Scientist: The target is ATP synthase subunit delta from Pseudomonadota: MSELITLARPYAKAAFEFAKSESAVDQWSKDLLVAAGLAQDEQILNYFSRPDVLDDDLVQLVSGKNGSEHYQNFVRMLVENDRLSLLPEVAELYQFYLEQDSQSLTVDVYSAVELTDTQKQAMTAALSKRTGKQISLQTHIDENMMGGARIHCGDLVIDGTLRGKINRLKTQLFN

The starting binder is an antibody Fv: VH: QVQLVQSGAEVKKPGASVKVSCKAFGYTFTDYNIHWVRQAPGQGLEWVGWINPKSGKTNYAQKFQGRVTMTRDTSISTAYMELSRLRSDDTAVYYCARPRRFPGAFIIWGQGTMVTVSS VL: DIQMTQSPSSVSASVGDRVTIACRASESVISFLNWYQQRPGKAPQLLIYAASYLHSGVPSRFSGSGSGTDFTLTINSLQPEDFATYYCQQDLRLPLTFGGGTKLEIK

Folding the sequences together gives this model.
Amino acid sequence: MSELITLARPYAKAAFEFAKSESAVDQWSKDLLVAAGLAQDEQILNYFSRPDVLDDDLVQLVSGKNGSEHYQNFVRMLVENDRLSLLPEVAELYQFYLEQDSQSLTVDVYSAVELTDTQKQAMTAALSKRTGKQISLQTHIDENMMGGARIHCGDLVIDGTLRGKINRLKTQLFN
Amino acid sequence: QVQLVQSGAEVKKPGASVKVSCKAFGYTFTDYNIHWVRQAPGQGLEWVGWINPKSGKTNYAQKFQGRVTMTRDTSISTAYMELSRLRSDDTAVYYCARPRRFPGAFIIWGQGTMVTVSS
Amino acid sequence: DIQMTQSPSSVSASVGDRVTIACRASESVISFLNWYQQRPGKAPQLLIYAASYLHSGVPSRFSGSGSGTDFTLTINSLQPEDFATYYCQQDLRLPLTFGGGTKLEIK
């Protein structure tokens, strides 16, 4: 059992959430990969523990010249907690969260009355089949609607084929 | 102007001690480490050790363990290196040097202090 | 300790010549390698840090290259003020260590 994975998990979660808040998930992935490589080098690990190396200098080494302010602050948190040696595990867990996030789609459904469990299951199955992703339905009651349902994908940058599939599903379910 | 100014030349007998001073000008003394490097006549450079002026932490090359002591006085922005039980092969110019921030390198050097050990 | 070996120990050259100086580390120092120039009777002065970055005010005729264990300082078109001794220094691990020096003399 890797105690290092357990120690690294909160840092990896924090890194992923910070990266999402900056819309920089891919950039942080690249930055963490480089940082993990540094932390796997025995000579660099010895450098991390050199008594004459200042914390801010460690932050600059690990984050690089081009690291964002938030990424540098994340690295500083690792330095302050003596956790630079966890960077390989942090990067591994970060990649896991990245892959999990990209495999799911959150769909908002607005309806005049509460959807039955059968309707939710059918909608989830149909959306999953049409999109190829795991579906997380968030249902909302909108009493101002006069029947039917309105389905929103949170990200409309999805190609027009996906939008069309969702619109046809809406028509089929509520006609 | 940023500079390091060292004490003057010393002549000592074997078995004695010497204390070299290094006064900093033009920067916040406690913000940077001070390193000591020596050079025997006609020879190369040899690292002796370092001090953090803020904390007083030190680390010395193994060759000098037990014979060198590095100290500082932050009130006068001055670092000191004392070398005891002097031998003739301690005859050298002793430099203090200040690194840059990362990546490290010695960008500011004192003028050097000649220490001659002769019987 | 990381041993630093310079070659050649001395070189004779004329103004205008191109000179290369080699520095080898006994184990990888990655790019934690600095070059210093020392004129007779003077303290050393930084030329290059982190293997290849010129220190402020250093003429562009100086360049550094290499990584790992093998490093090179190159001086293009030697000038009269370049006749000095050159030292490499690793900054990866304590104790910090210098090469033995390369004396560049006028031919």

How does it sit?

Colleague: It covers the target's R50–L54 loop and the neighbouring helices. Each chain is numbered sequentially; H: and L: mark the binder's heavy and light chains, and target residues have no prefix. L:D91 pairs with R50 and H:R101 with D57, while H:W50 and L:L94 rest against P51 and D52. All structures and outcomes here are computed, not measured.

Scientist: Round one is H:R101K/L:F32W/L:D91N. H:R101 touches L54 and D57, L:F32 lies against I44 and Y47, and L:D91 holds R50. Would this variant lose its grip?

Colleague: Yes, its predicted grip loosens greatly, with no reliable pose. Neutralising the partner of R50 may contribute, though the replacements can't be separated.

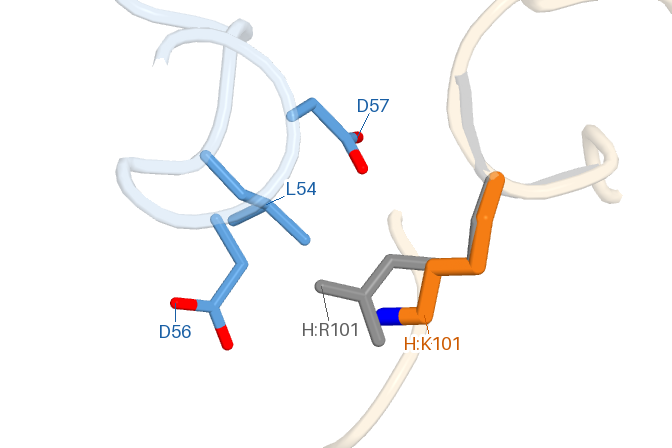
H:R101K is overlaid on the earlier pose near L54, D56 and D57, with the old side chain gray, the new orange and target residues blue. Each close-up shows one of several predicted models, with close polar atoms joined by dashes; only those that persist from model to model count as bonds in the text.

Scientist: H:N33 hydrogen-bonds to the D52 backbone, and H:F102 nestles among Y47, D57, Q60 and L61. Tell me if H:N33R/H:F102N compromises binding.

Colleague: Yes, predicted binding is badly compromised. The placement is uncertain, but a small polar amide probably can't cover the surface the ring did.

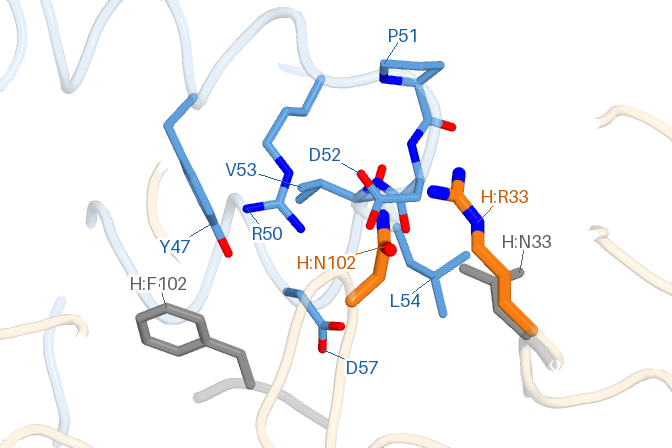
H:F102N and H:N33R are overlaid on the earlier pose near Y47, D52 and D57.

Scientist: Next is H:R101H/L:Y53D/L:L96F. H:R101 pairs with D57, L:Y53 has no stable contact, and L:L96 grazes R50. Would binding get stronger?

Colleague: No, it is expected to weaken, and no dependable pose emerges. Histidine, mostly uncharged, may be a poor partner for D57.

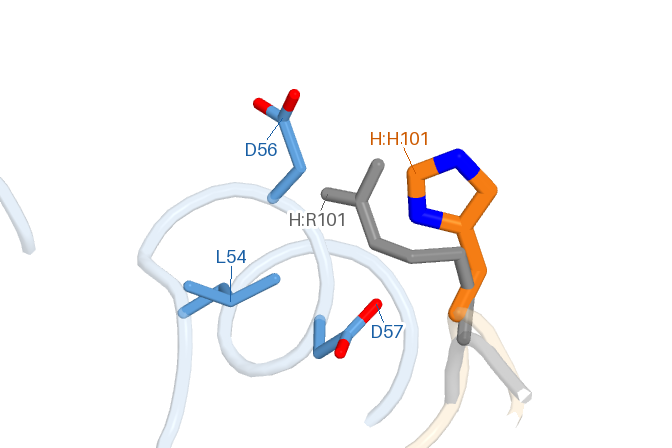
H:R101H is shown with L54, D56 and D57.

Scientist: H:G104 makes no lasting contact with the target. Does H:G104L hurt binding?

Colleague: Yes, it hurts predicted binding severely. Leucine might crowd its present surroundings, but there is no trustworthy pose to confirm that.

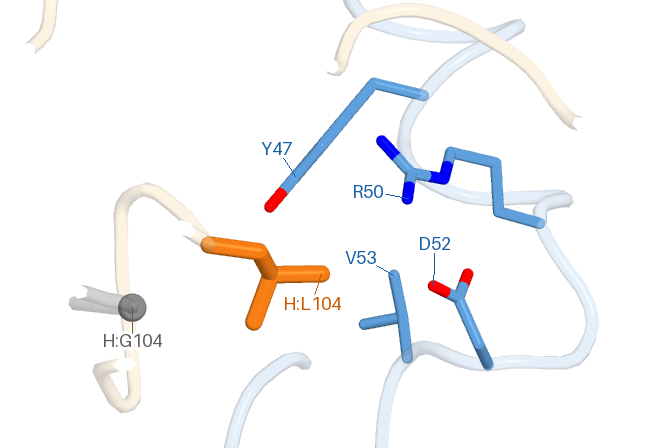
H:G104L appears with Y47, R50, D52 and V53.

Scientist: H:F102T/L:S28L changes the ring against Y47 and L61, and a serine whose backbone bonds to Q43. Would the binder lose its grip?

Colleague: Yes, the modelled grip becomes far looser, with no clear placement. Threonine may be too short to fill the ring's space.

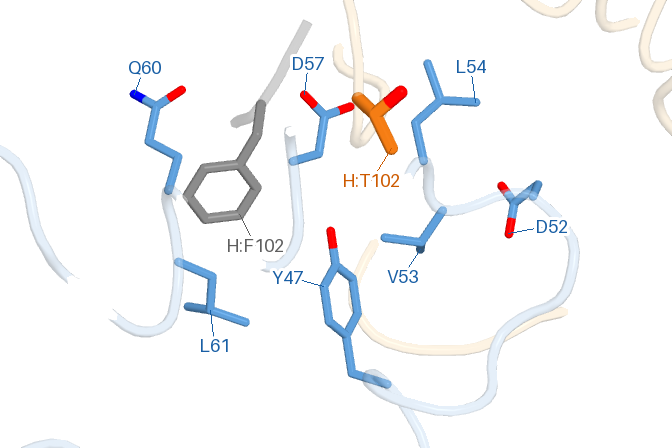
H:F102T is overlaid on the earlier pose near Y47, D57, Q60 and L61.

Scientist: L:L92 leans on Q43 and Y47 and makes a backbone hydrogen bond with R50. Tell me if L:L92D compromises binding.

Colleague: Yes, heavily, in the prediction. The pose is unresolved, but burying a charge against Y47 is probably costly.

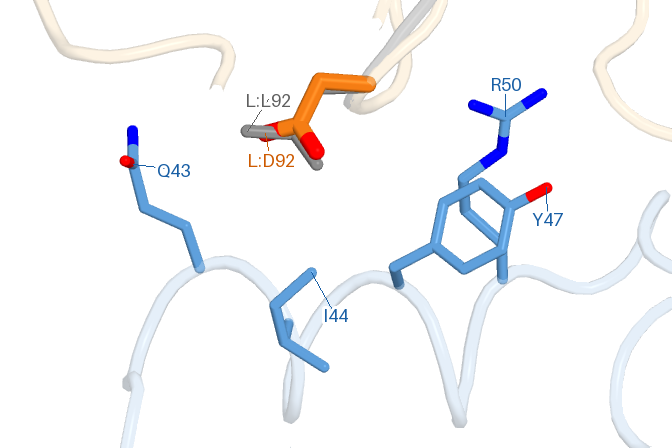
L:L92D is overlaid on the earlier pose near Q43, I44, Y47 and R50.

Scientist: H:R101H/H:F102M/L:R93K alters both residues holding D57, plus one that brushes N46 and R50. Would binding get stronger?

Colleague: No, computed binding weakens sharply, leaving no reliable pose. Losing the salt bridge is plausibly part of it.

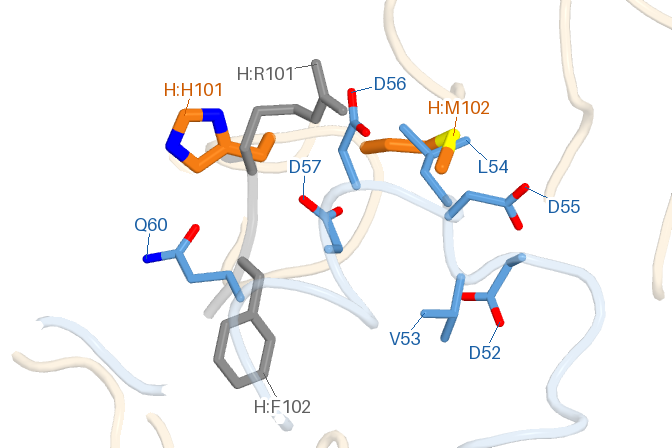
H:F102M and H:R101H are overlaid on the earlier pose near L54, D57 and Q60.

Scientist: In H:T58S/H:G104L/L:F32L, only the phenylalanine has steady contacts beforehand, with I44 and Y47. Does this combination hurt binding?

Colleague: No, it helps predicted binding, and it replaces the start as the template, the design later rounds build on. The pose shifts: L:L32 meets Q43 and N46, H:L104 skims R50, D52 and V53, and H:H35 reaches D52. H:F102 gains V53 but loses Q60 and its backbone bond to D57. Since H:G104L alone does badly, its companions may help accommodate it.

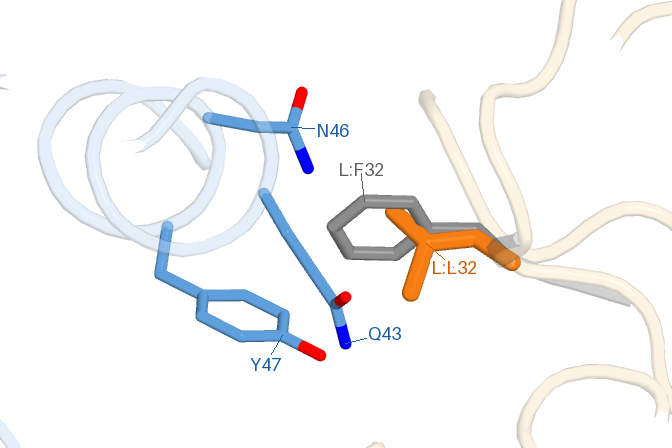
L:F32L is shown near Q43, N46 and Y47, with the old binder overlaid on the new pose.

Scientist: H:N33 bonds to D52, H:F102 now touches Y47, V53, D57 and L61, and L:L94 covers P51 and D52. Would H:N33S/H:F102M/L:L94I lose grip?

Colleague: No, the predicted grip is about the same, so the template stays. Methionine keeps the ring's contacts and adds L173, isoleucine keeps the leucine's, and serine only brushes D52 and L54. Preserved nonpolar packing may explain the tolerance.

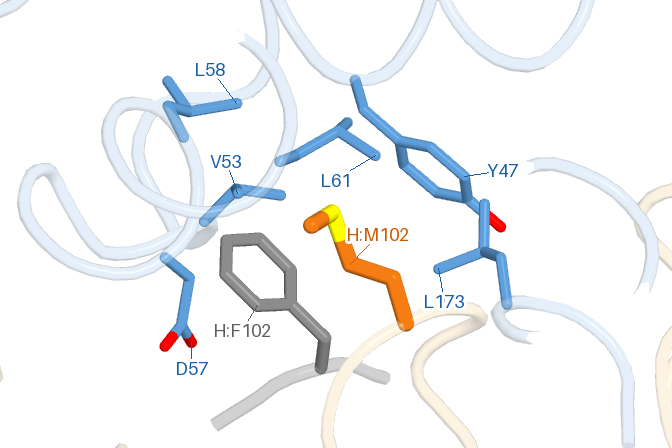
H:F102M appears with Y47, V53, D57, L61 and L173.

Scientist: Take that same ring, against Y47, V53, D57 and L61. Tell me if H:F102Y compromises binding.

Colleague: It doesn't; it strengthens predicted binding and joins the template. The pose shifts, and tyrosine trades V53 for Q60 and recovers the backbone bond to D57. L:S28 bonds to Q43, L:L32 meets Y47, and L:L94 meets R50. No hydroxyl bond to the target appears, so the gain may come from better seating.

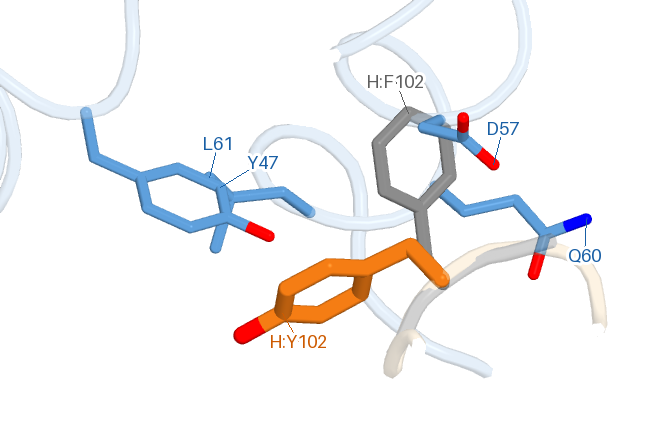
H:F102Y is shown near Y47, D57, Q60 and L61, with the old binder overlaid on the new pose.

Scientist: H:N52 grazes L54, H:R101 pairs with D57, and H:Y102 lies between Y47 and L61. If the binder carried H:N52T/H:R101E/H:Y102F, would binding get stronger?

Colleague: No, it is predicted to be far weaker, with no settled pose. Glutamate probably repels D57, and the favourable tyrosine is gone too.

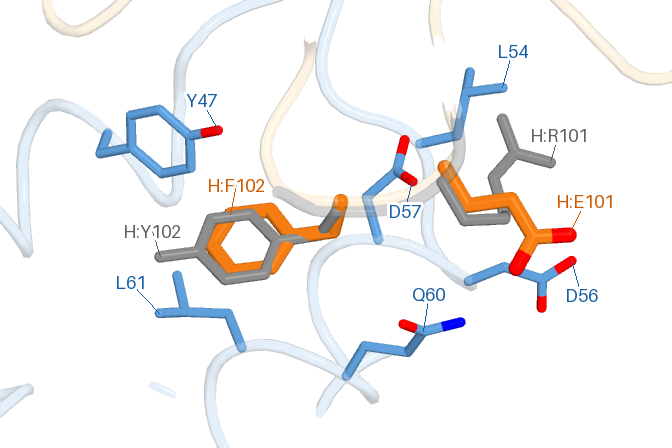
H:Y102F and H:R101E are overlaid on the earlier pose near Y47, D56, D57 and L61.

Scientist: L:D91 holds R50 through a salt bridge and a backbone hydrogen bond. Does L:D91Y hurt binding?

Colleague: Yes, modelled binding suffers greatly. The placement is doubtful, but a bulky, neutral ring presumably leaves R50 without its countercharge.

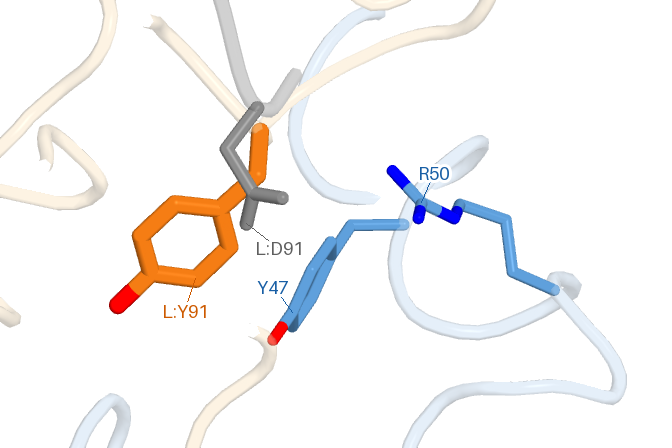
L:D91Y appears with Y47 and R50.

Scientist: L:Y53 still has no stable target contact. With L:Y53D alone, would the binder lose grip?

Colleague: Yes, its expected grip loosens greatly, so the template stands. The aspartate makes no steady contact either, yet H:Y102 loses D57 and L61, while H:K54 pairs with D56 and H:R101 gains a backbone bond with Y47. The effect seems indirect.

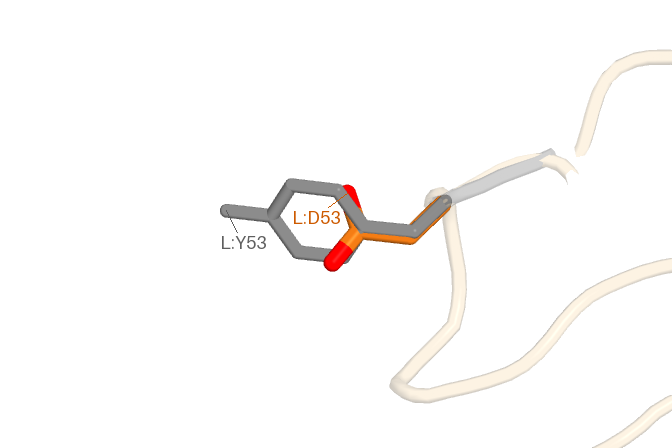
L:Y53D is shown with the old binder overlaid on the new pose and no target residue near enough to draw.

Scientist: L:L32 touches Y47, while L:Y53 has no steady partner. Tell me if L:L32F/L:Y53D compromises binding.

Colleague: It doesn't; predicted binding strengthens, and both replacements enter the template. L:F32 covers I44 as well as Y47, while L:D53 still lacks stable contact. Only the phenylalanine separates this from the previous variant, so its broader packing probably steadies the interface. Whether the aspartate contributes is unclear.

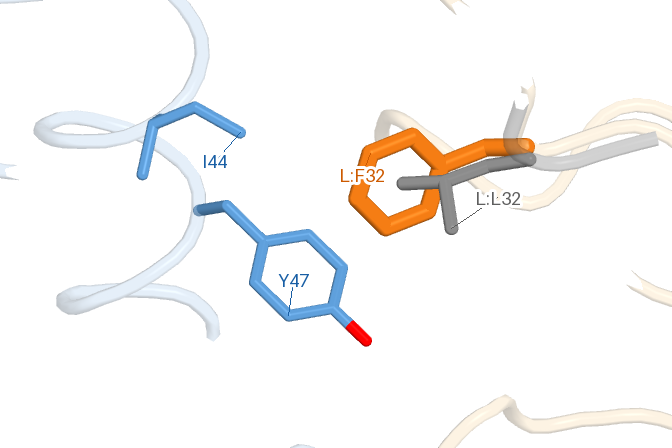
L:L32F appears with I44 and Y47.

Scientist: Which design ranks highest overall?

Colleague: That one, carrying H:T58S/H:F102Y/H:G104L/L:Y53D, with a confidently modelled interface and far better predicted binding than the start: VH: QVQLVQSGAEVKKPGASVKVSCKAFGYTFTDYNIHWVRQAPGQGLEWVGWINPKSGKSNYAQKFQGRVTMTRDTSISTAYMELSRLRSDDTAVYYCARPRRYPLAFIIWGQGTMVTVSS VL: DIQMTQSPSSVSASVGDRVTIACRASESVISFLNWYQQRPGKAPQLLIYAASDLHSGVPSRFSGSGSGTDFTLTINSLQPEDFATYYCQQDLRLPLTFGGGTKLEIK

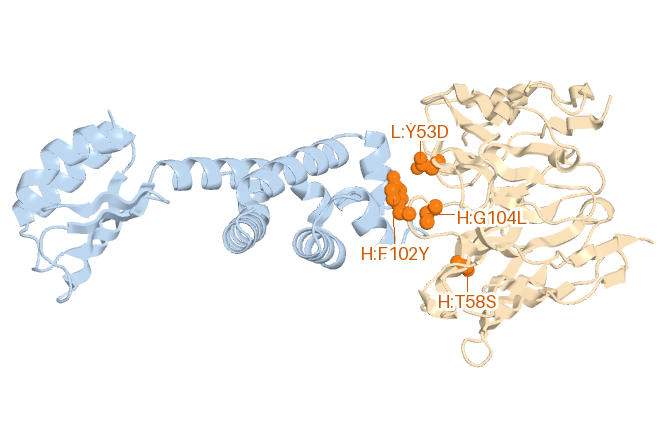
The final complex shows the target pale blue, the binder pale orange and side chains differing from the start as orange spheres.

Scientist: So what does this target want from a binder?

Colleague: The predictions favour two matched charges: aspartate at L:91 for R50 and arginine at H:101 for D57, although that arginine is only ever replaced alongside other residues. Around Y47 they favour substantial, largely nonpolar side chains: tyrosine at H:102, reaching Q60 and L61, and phenylalanine at L:32, reaching I44. Leucine suits L:92 beside Q43. H:W50 and L:L94 cover P51 and D52, while H:N33 bonds to the D52 backbone.

They disfavour removing or reversing either charge, an acid at L:92, and combinations with small polar residues at H:102. H:G104L and L:Y53D each do badly alone yet appear in the best design, so the predictions support them only with suitable companions.